User: Which surface does this nanobody cover on its target, a DUF192 domain-containing protein from the Microgenomates group?

Target: MGRETSVVRVGQKVIEVEVARTQQEHERGLSKRMKLPPENGMFFVFTDRGQYSFWMKDMMFPLDFIWIDGDKVVEITQDVPFPETGKNITTVTPAMPIDKVIEVNGGFINSANIHIGDKFEVLN

Starting nanobody: EVQLVESGGGLVQAGGSLGLSCSASGLSVSRYLMGWYRQAPGKQREFVARIWHDGTINYADTVKGRFTISRDNAKNTVYLQMNSLKPEDTAVYYCSSRVRGSVEYWGQGTLVTVSS

Here is the predicted structure of the unmutated complex.
């Protein structure tokens, strides 16, 4: 039942993360959760580099996506809306290959001053 | 290996109907988000219809009421029934598949030409 956690730094910002490594964990993500604390995120780790598709199905709050290849932010996707009743459900796919992604609350990238090219590291 | 193979494309007169099929292997259509997209010459690929793993269906506004997506889990096949076709529906139609956290898989496409 317990989920792996870690602490990461993106640029100068420290984020407490739950770690998703398995396909089942990737599929679940943050879906059906009511909220995510402001300094928290979910850290998705992939064995191989690829353009992994994500979606907002069953999400209940907006997300920002920080797309990482190796130790650098290579792409960001901001303010992805969660689905409203009867509306289309957003899917998100990075334009560049990645091996990690961090999901955070919508607006986080802007407030944390995160940019493409920022360094990523695992702090433990 | 995941493969998606579209079939059923062809030439049809405006107002007519055409059914497309997408046969999948290497995945189960009941577990994936399956979709249809199209790309007309000189335009970007655009969403047409999708059926989610839980059976939820979405359509682009431009095809709503005219197109129907369905799937047959036993045949591992997804269908797109296109009715009341218009010349602007002319495009190469692509089948797609994904789950959250997977790469996207695409077929090679099938050409639909709607003549006026």
């Amino acid at each position: 039942m317990g989920r792996e956690t870690s602490v990461v730094r993106v640029g100068q910002k420290v984020i407490e993360v739950e770690v998703a490594r398995t396909q089942q964990e990737h599929e679940r993500g943050l879906s059906k959760r009511m909220k995510l604390p402001p300094e928290n995120g979910m850290f998705f780790v992939f064995t191989d580099r690829g353009q992994y598709s994500f979606w907002m199905k069953d999400m209940m709050f907006p997300l920002d996506f920080i797309w990482i290849d190796g130790d650098k932010v290579v792409e960001i996707t901001q303010d992805v809306p969660f689905p409203e009743t009867g509306k289309n459900i957003t899917t998100v796919t990075p334009a560049m290959p990645i091996d990690k992604v961090i999901e955070v609350n919508g607006g986080f990238i802007n407030s944390a001053n995160i940019h493409i090219g920022d360094k990523f590291e695992v702090l433990n | 290996e995941v493969q998606l193979v579209e079939s059923g494309g062809g030439l049809v007169q405006a107002g007519g109907s055409l059914g497309l099929s997408c046969s999948a292997s290497g995945l189960s259509v009941s577990r994936y988000l399956m979709g249809w997209y199209r790309q007309a010459p000189g335009k970007q690929r655009e969403f047409v219809a999708r059926i989610w793993h839980d059976g939820t269906i979405n359509y682009a506004d431009t095809v709503k009421g005219r197109f129907t997506i369905s799937r047959d889990n036993a045949k591992n096949t997804v269908y797109l029934q296109m009715n009341s076709l218009k010349p602007e529906d002319t495009a190469v139609y692509y089948c797609s598949s994904r789950v959250r956290g997977s790469v996207e898989y695409w077929g090679q496409g099938t050409l639909v030409t709607v003549s006026s």

Model: It covers a helix bearing H26 and E27, a loop from Y52 to K57, another loop bearing I89 and T91, and the strand residue E103, mainly using CDR2 and CDR3. Numbering is sequential along each chain, not by an antibody scheme. Every structure and outcome here is computed; none is measured.

User: Might the binder's W52->Y mutant be expected to bind more poorly?

Model: Yes, far poorer binding is expected. In CDR2, W52 rests against the target's W55, K57, I89 and T91. With tyrosine, no reliable complex emerges. Its hydroxyl may be a poor fit among these largely nonpolar contacts.

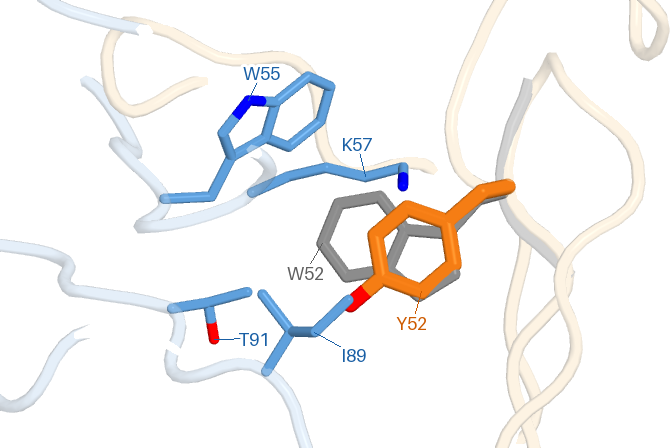
W52->Y laid onto the earlier pose, with the old side chain gray, the new one orange and target W55, K57, I89 and T91 blue. Only one of the repeated predictions is pictured each time, with dashes for its possible hydrogen bonds; the text goes by what most predictions agree on, which may be fewer bonds.

User: Does the binder bind better with T56->K?

Model: No, it is predicted to bind far worse. T56 in CDR2 only grazes the target's K57, and the mutant has no dependable pose. Repulsion between the lysines is a plausible cause.

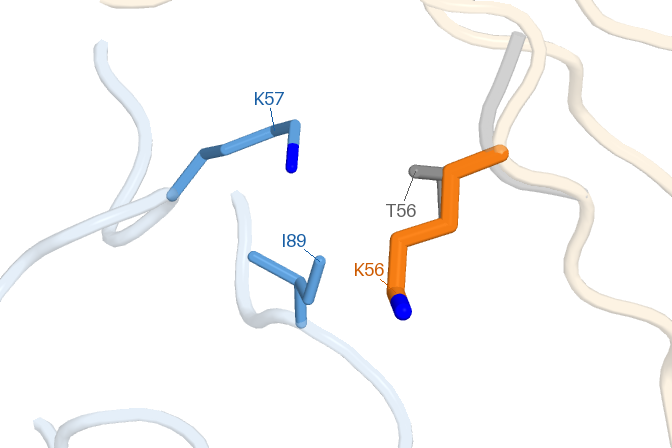
T56->K laid onto the earlier pose, near target K57 and I89.

User: Suppose V99->L and S102->G are introduced together. What happens to binding?

Model: It is predicted to improve. In CDR3, V99 leans on the target's E27, whereas L99 brushes Q23, E27, S53 and W55. G102 keeps serine's backbone hydrogen bond to target S53, and the binder's R98 trades contact with T91 for W55. The loop may settle more comfortably, but neither change can be credited alone. Both enter the working design.

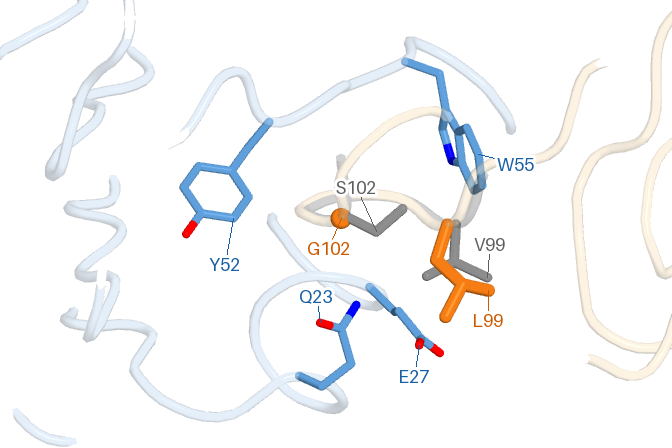
V99->L and S102->G with target Q23, E27, Y52 and W55.

User: Does the D54->A mutant outperform the working design?

Model: No, it is expected to underperform badly. D54 in CDR2 forms a salt bridge with the target's K57. Alanine cannot, and no credible pose is found, suggesting that the charge pair helps anchor this loop.

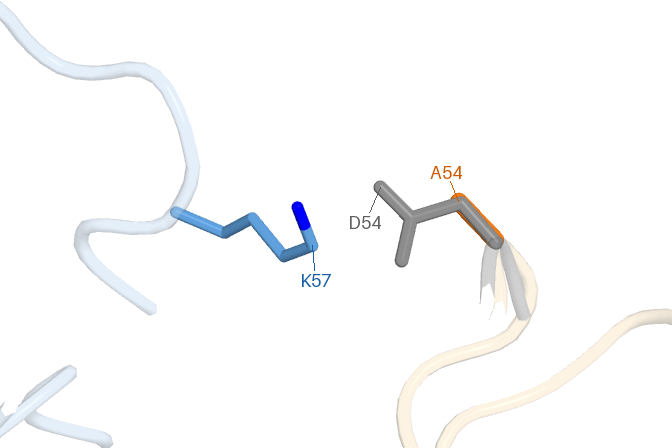
D54->A laid onto the earlier pose, beside target K57.

User: What does W52->F do to the strength of the complex?

Model: It strengthens the modelled complex, and is carried forward. Phenylalanine retains contact with the target's W55, K57 and I89 but gives up T91. The binder's N58 gains a hydrogen bond to the I89 backbone, while its R31 loses a salt bridge to E27. A compact ring without tyrosine's hydroxyl may seat CDR2 better.

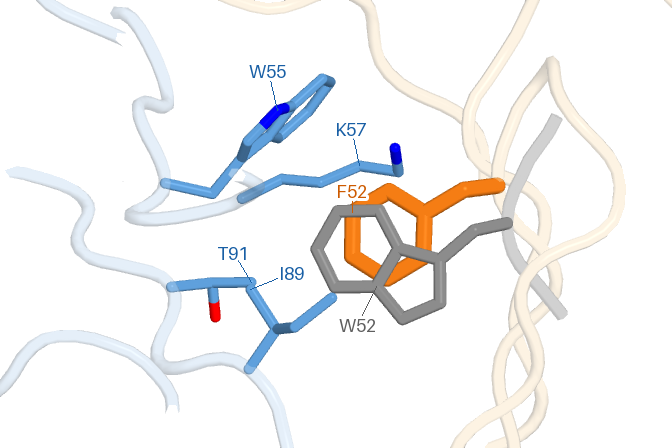
W52->F with target W55, K57, I89 and T91.

User: After R100->F, does the binder attach better than before?

Model: No, it is predicted to attach far less well. R100 in CDR3 forms a salt bridge with the target's E103, hydrogen-bonds to the backbone of H26 and W55, and lies along E27, F54 and W55. Phenylalanine offers bulk without those polar side-chain bonds, which may be why no convincing complex forms.

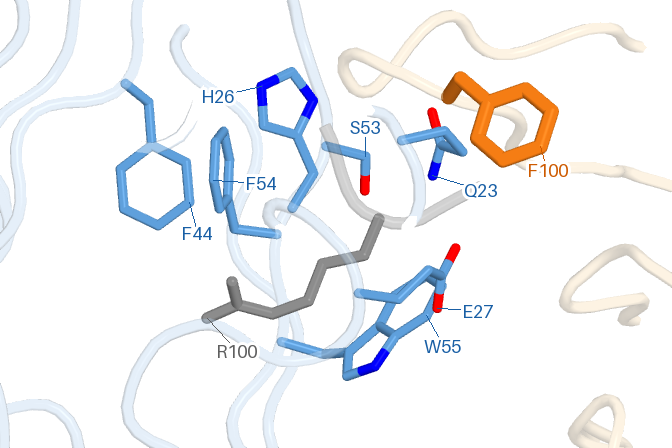
R100->F laid onto the earlier pose, near target H26, E27, F54 and W55.

User: Might L99->K be expected to weaken binding?

Model: No; predicted binding is similar. Leucine's contact with the target's Q23 gives way to a salt bridge with E27, and the binder's N58 gains a hydrogen bond to N88. The cost of shedding water from the charges may offset the gain. L99 stays.

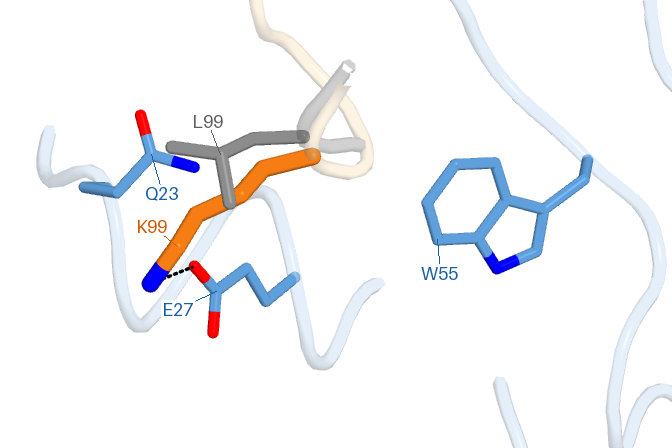
L99->K with target Q23, E27 and W55.

User: Is binding better with R100->Y?

Model: No, the prediction is far worse, with no trustworthy pose. Tyrosine can donate a hydrogen bond, but probably cannot replace arginine's charge pairing with target E103 or its reach to the H26 and W55 backbone.

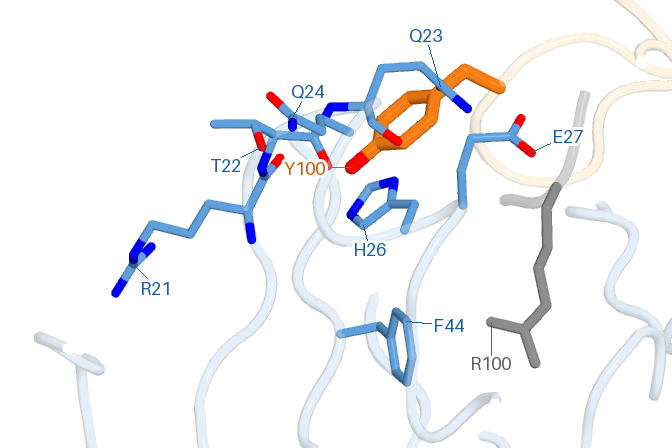
R100->Y laid onto the earlier pose, near target Q23, H26, E27 and F44.

User: Suppose D54->E and R98->K go in together. What follows?

Model: Binding would probably weaken. E54 keeps the salt bridge to the target's K57 and also rests against it. In CDR3, K98 still touches target S53 and W55 but lacks arginine's hydrogen bond to S53. That loss could matter, as could the longer acid; the pair cannot separate them.

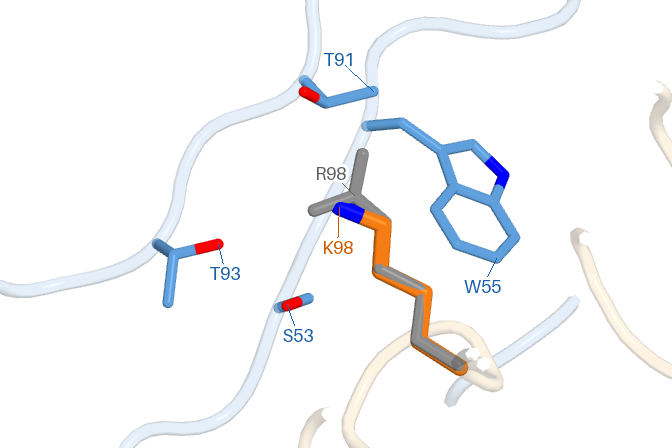
R98->K with target S53, W55, T91 and T93.

User: Does a mutant with F52->Y and G101->H outperform the working design?

Model: No, it is predicted to fall far short. The binder's F52 sits against target W55, K57 and I89, and G101 in CDR3 pairs backbone to backbone with S53. The mutant cannot be placed reliably. Tyrosine at 52 already fares poorly alone, so histidine's share is unclear.

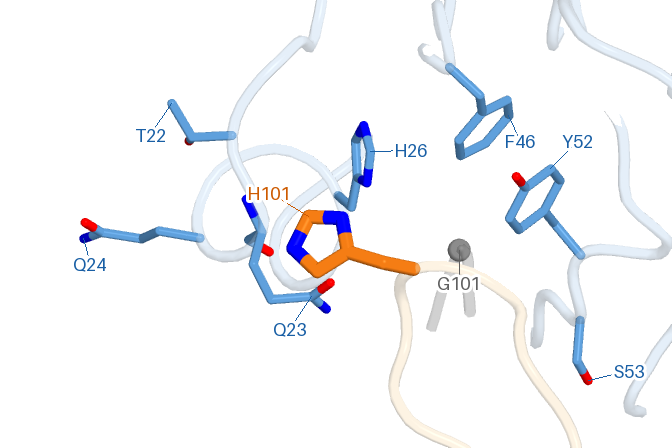
G101->H laid onto the earlier pose, near target H26, F46, Y52 and S53.

User: What does G102->H do to the complex?

Model: It is predicted to weaken it greatly. The backbone bond to target S53 survives and histidine reaches Q23. However, the binder's L99 shifts from Q23 to E27, its E104 meets S53 and T93, and R100 loses its hydrogen bond to the H26 backbone. The added bulk seems to displace CDR3.

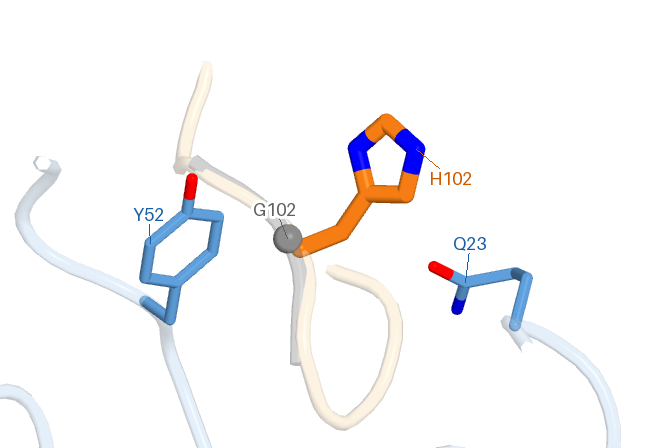
G102->H with target Q23 and Y52.

User: Does the binder attach better after R100->W?

Model: No, far weaker attachment is expected, and no pose is convincing. Even this large ring, with its hydrogen-bond donor, apparently cannot stand in for arginine's bonds to the target's E103, H26 and W55.

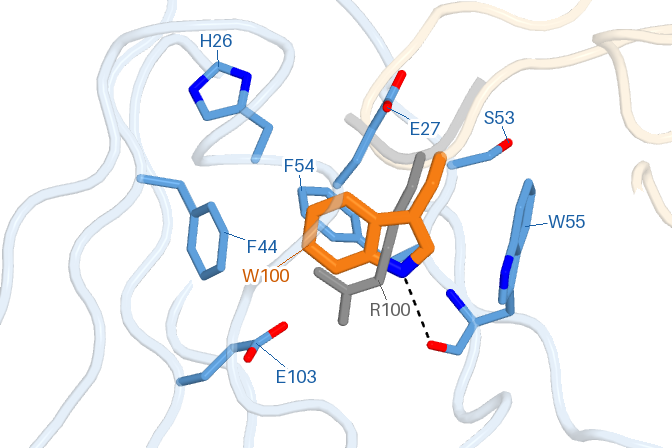
R100->W with target H26, E27, F54, W55 and E103.

User: Might the G101->P mutant bind more poorly?

Model: Yes, far poorer binding is expected, with no dependable complex. Proline lacks an amide hydrogen and restricts the backbone, and either could disrupt the pairing that glycine makes with target S53.

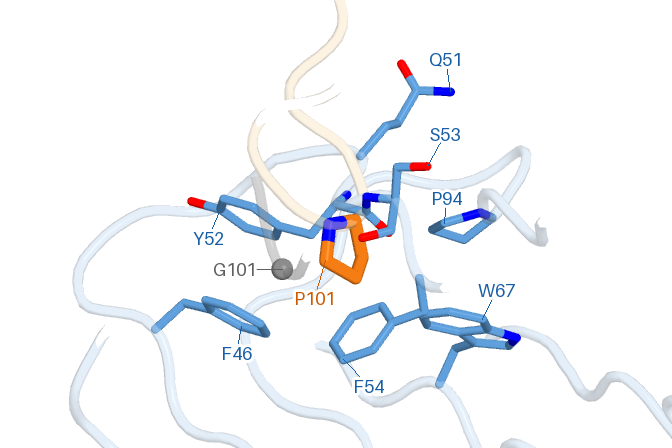
G101->P laid onto the earlier pose, near target F46, Y52, S53 and F54.

User: Does G101->A give better binding?

Model: No, predicted binding is far worse. Alanine keeps the backbone bond to target S53 and adds contacts with H26, F46 and F54, but the binder's R100 loses its backbone hydrogen bond to Q23. Even a methyl may crowd this spot, or the loop may need a conformation that favors glycine.

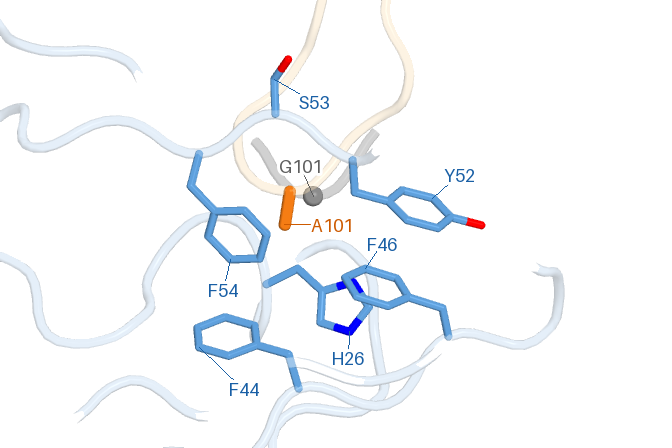
G101->A with target H26, F46, S53 and F54.

User: Suppose G102->P is introduced. What happens to binding?

Model: It would probably weaken sharply. Proline touches the target's F46 and Y52 but forfeits the backbone bond to S53. The binder's V103 also leaves target Y52, while N58 gains contact with I89. The new contacts seem a poor exchange for backbone pairing.

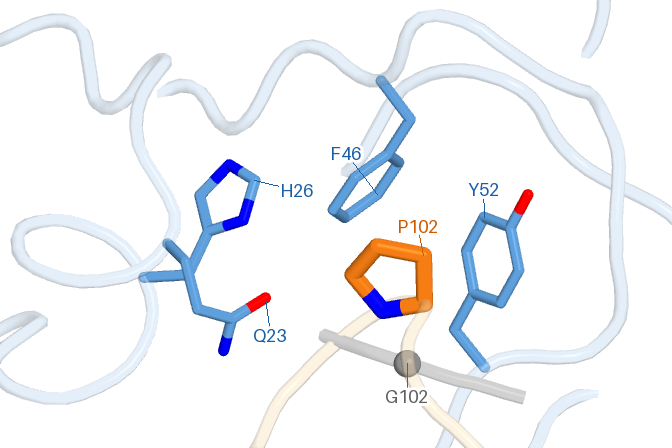
G102->P with target Q23, H26, F46 and Y52.

User: Does the G101->L mutant outperform the working design?

Model: No, it is expected to underperform by a wide margin. Glycine's pairing with target S53 gives way to no reliable pose at all. As with alanine, the nearby target rings probably leave too little room.

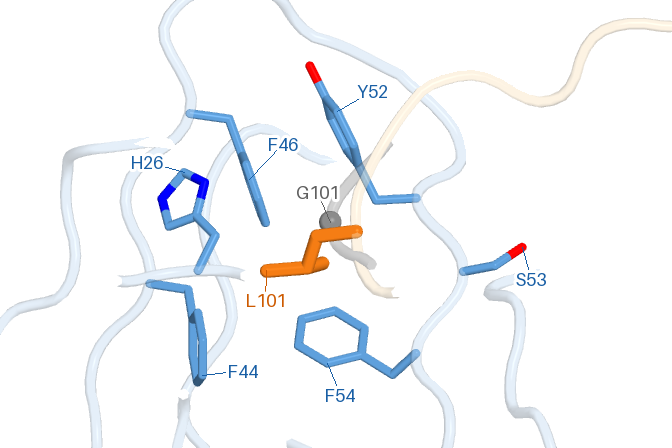
G101->L with target H26, F44, F46, S53 and F54.

User: What does R98->F do to the strength of the complex?

Model: It is predicted to strengthen it, and joins the working design. Phenylalanine gives up the hydrogen bond to target S53, keeps contact with S53 and W55, and adds F54 and T91. The binder's R31 also regains its salt bridge with E27. Covering this partly aromatic surface apparently outweighs the lost bond.

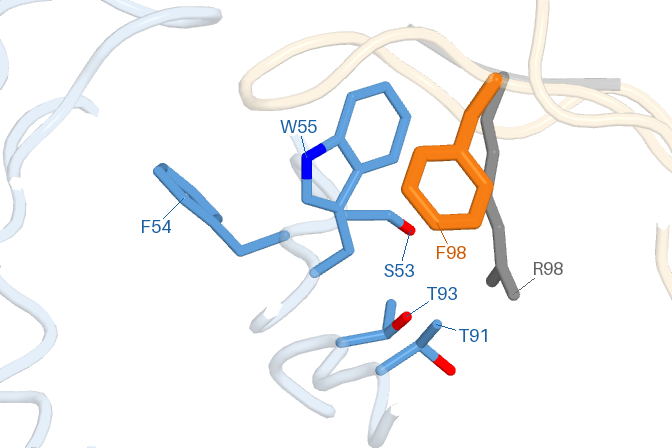
R98->F with target S53, F54, W55, T91 and T93.

User: After L33->F and G101->A together, does the binder attach better?

Model: No, it is predicted to attach far less well. In CDR1, F33 adds target T91 to leucine's contact with W55. A101 keeps glycine's bond to S53 and presses on H26, F44, F46 and F54. Meanwhile the binder's F98 loses target F54, and both L99 and R100 lose Q23. G101->A is harmful alone, so F33's own effect remains unknown.

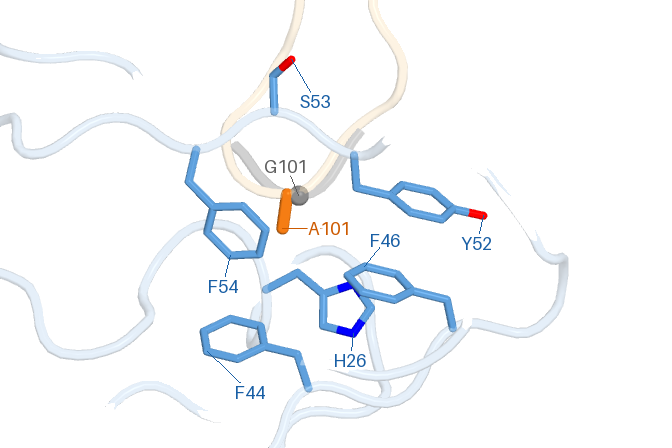
G101->A with target H26, F44, F46 and F54.

User: Which design is best overall?

Model: The one carrying W52->F, R98->F, V99->L and S102->G. It has a confidently modelled interface and is predicted to bind far better than the start.

Final nanobody: EVQLVESGGGLVQAGGSLGLSCSASGLSVSRYLMGWYRQAPGKQREFVARIFHDGTINYADTVKGRFTISRDNAKNTVYLQMNSLKPEDTAVYYCSSFLRGGVEYWGQGTLVTVSS

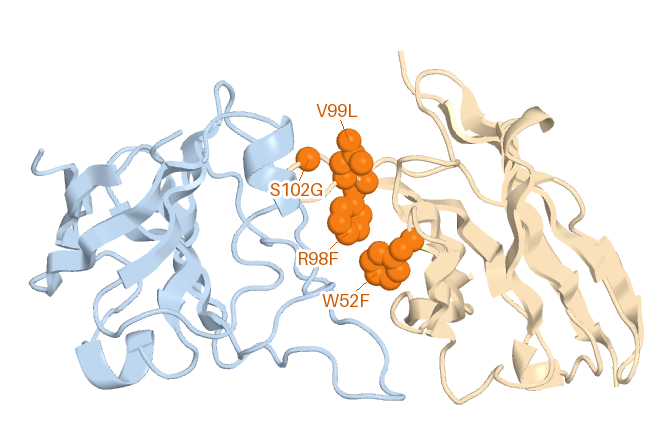
The whole final complex, with the target pale blue, the binder pale orange and the side chains that differ from the start as orange spheres.

User: What does this target want from a binder?

Model: In CDR3, the predictions favor arginine at 100, reaching the target's E103 and the backbone of H26 and W55. They favor glycine at 101 and a small residue at 102, both pairing with the backbone of target S53. Phenylalanine suits binder positions 52 and 98, each touching the target's W55. An acid at 54, preferably the existing aspartate, meets target K57, while 99 accepts leucine or lysine.

They disfavor aromatic rings at 100, side chains at 101, histidine or proline at 102, tyrosine at 52, lysine at 56 and removal of the charge at 54. Extra contacts generally do not pay here when they disturb the bonds that hold CDR3 in place.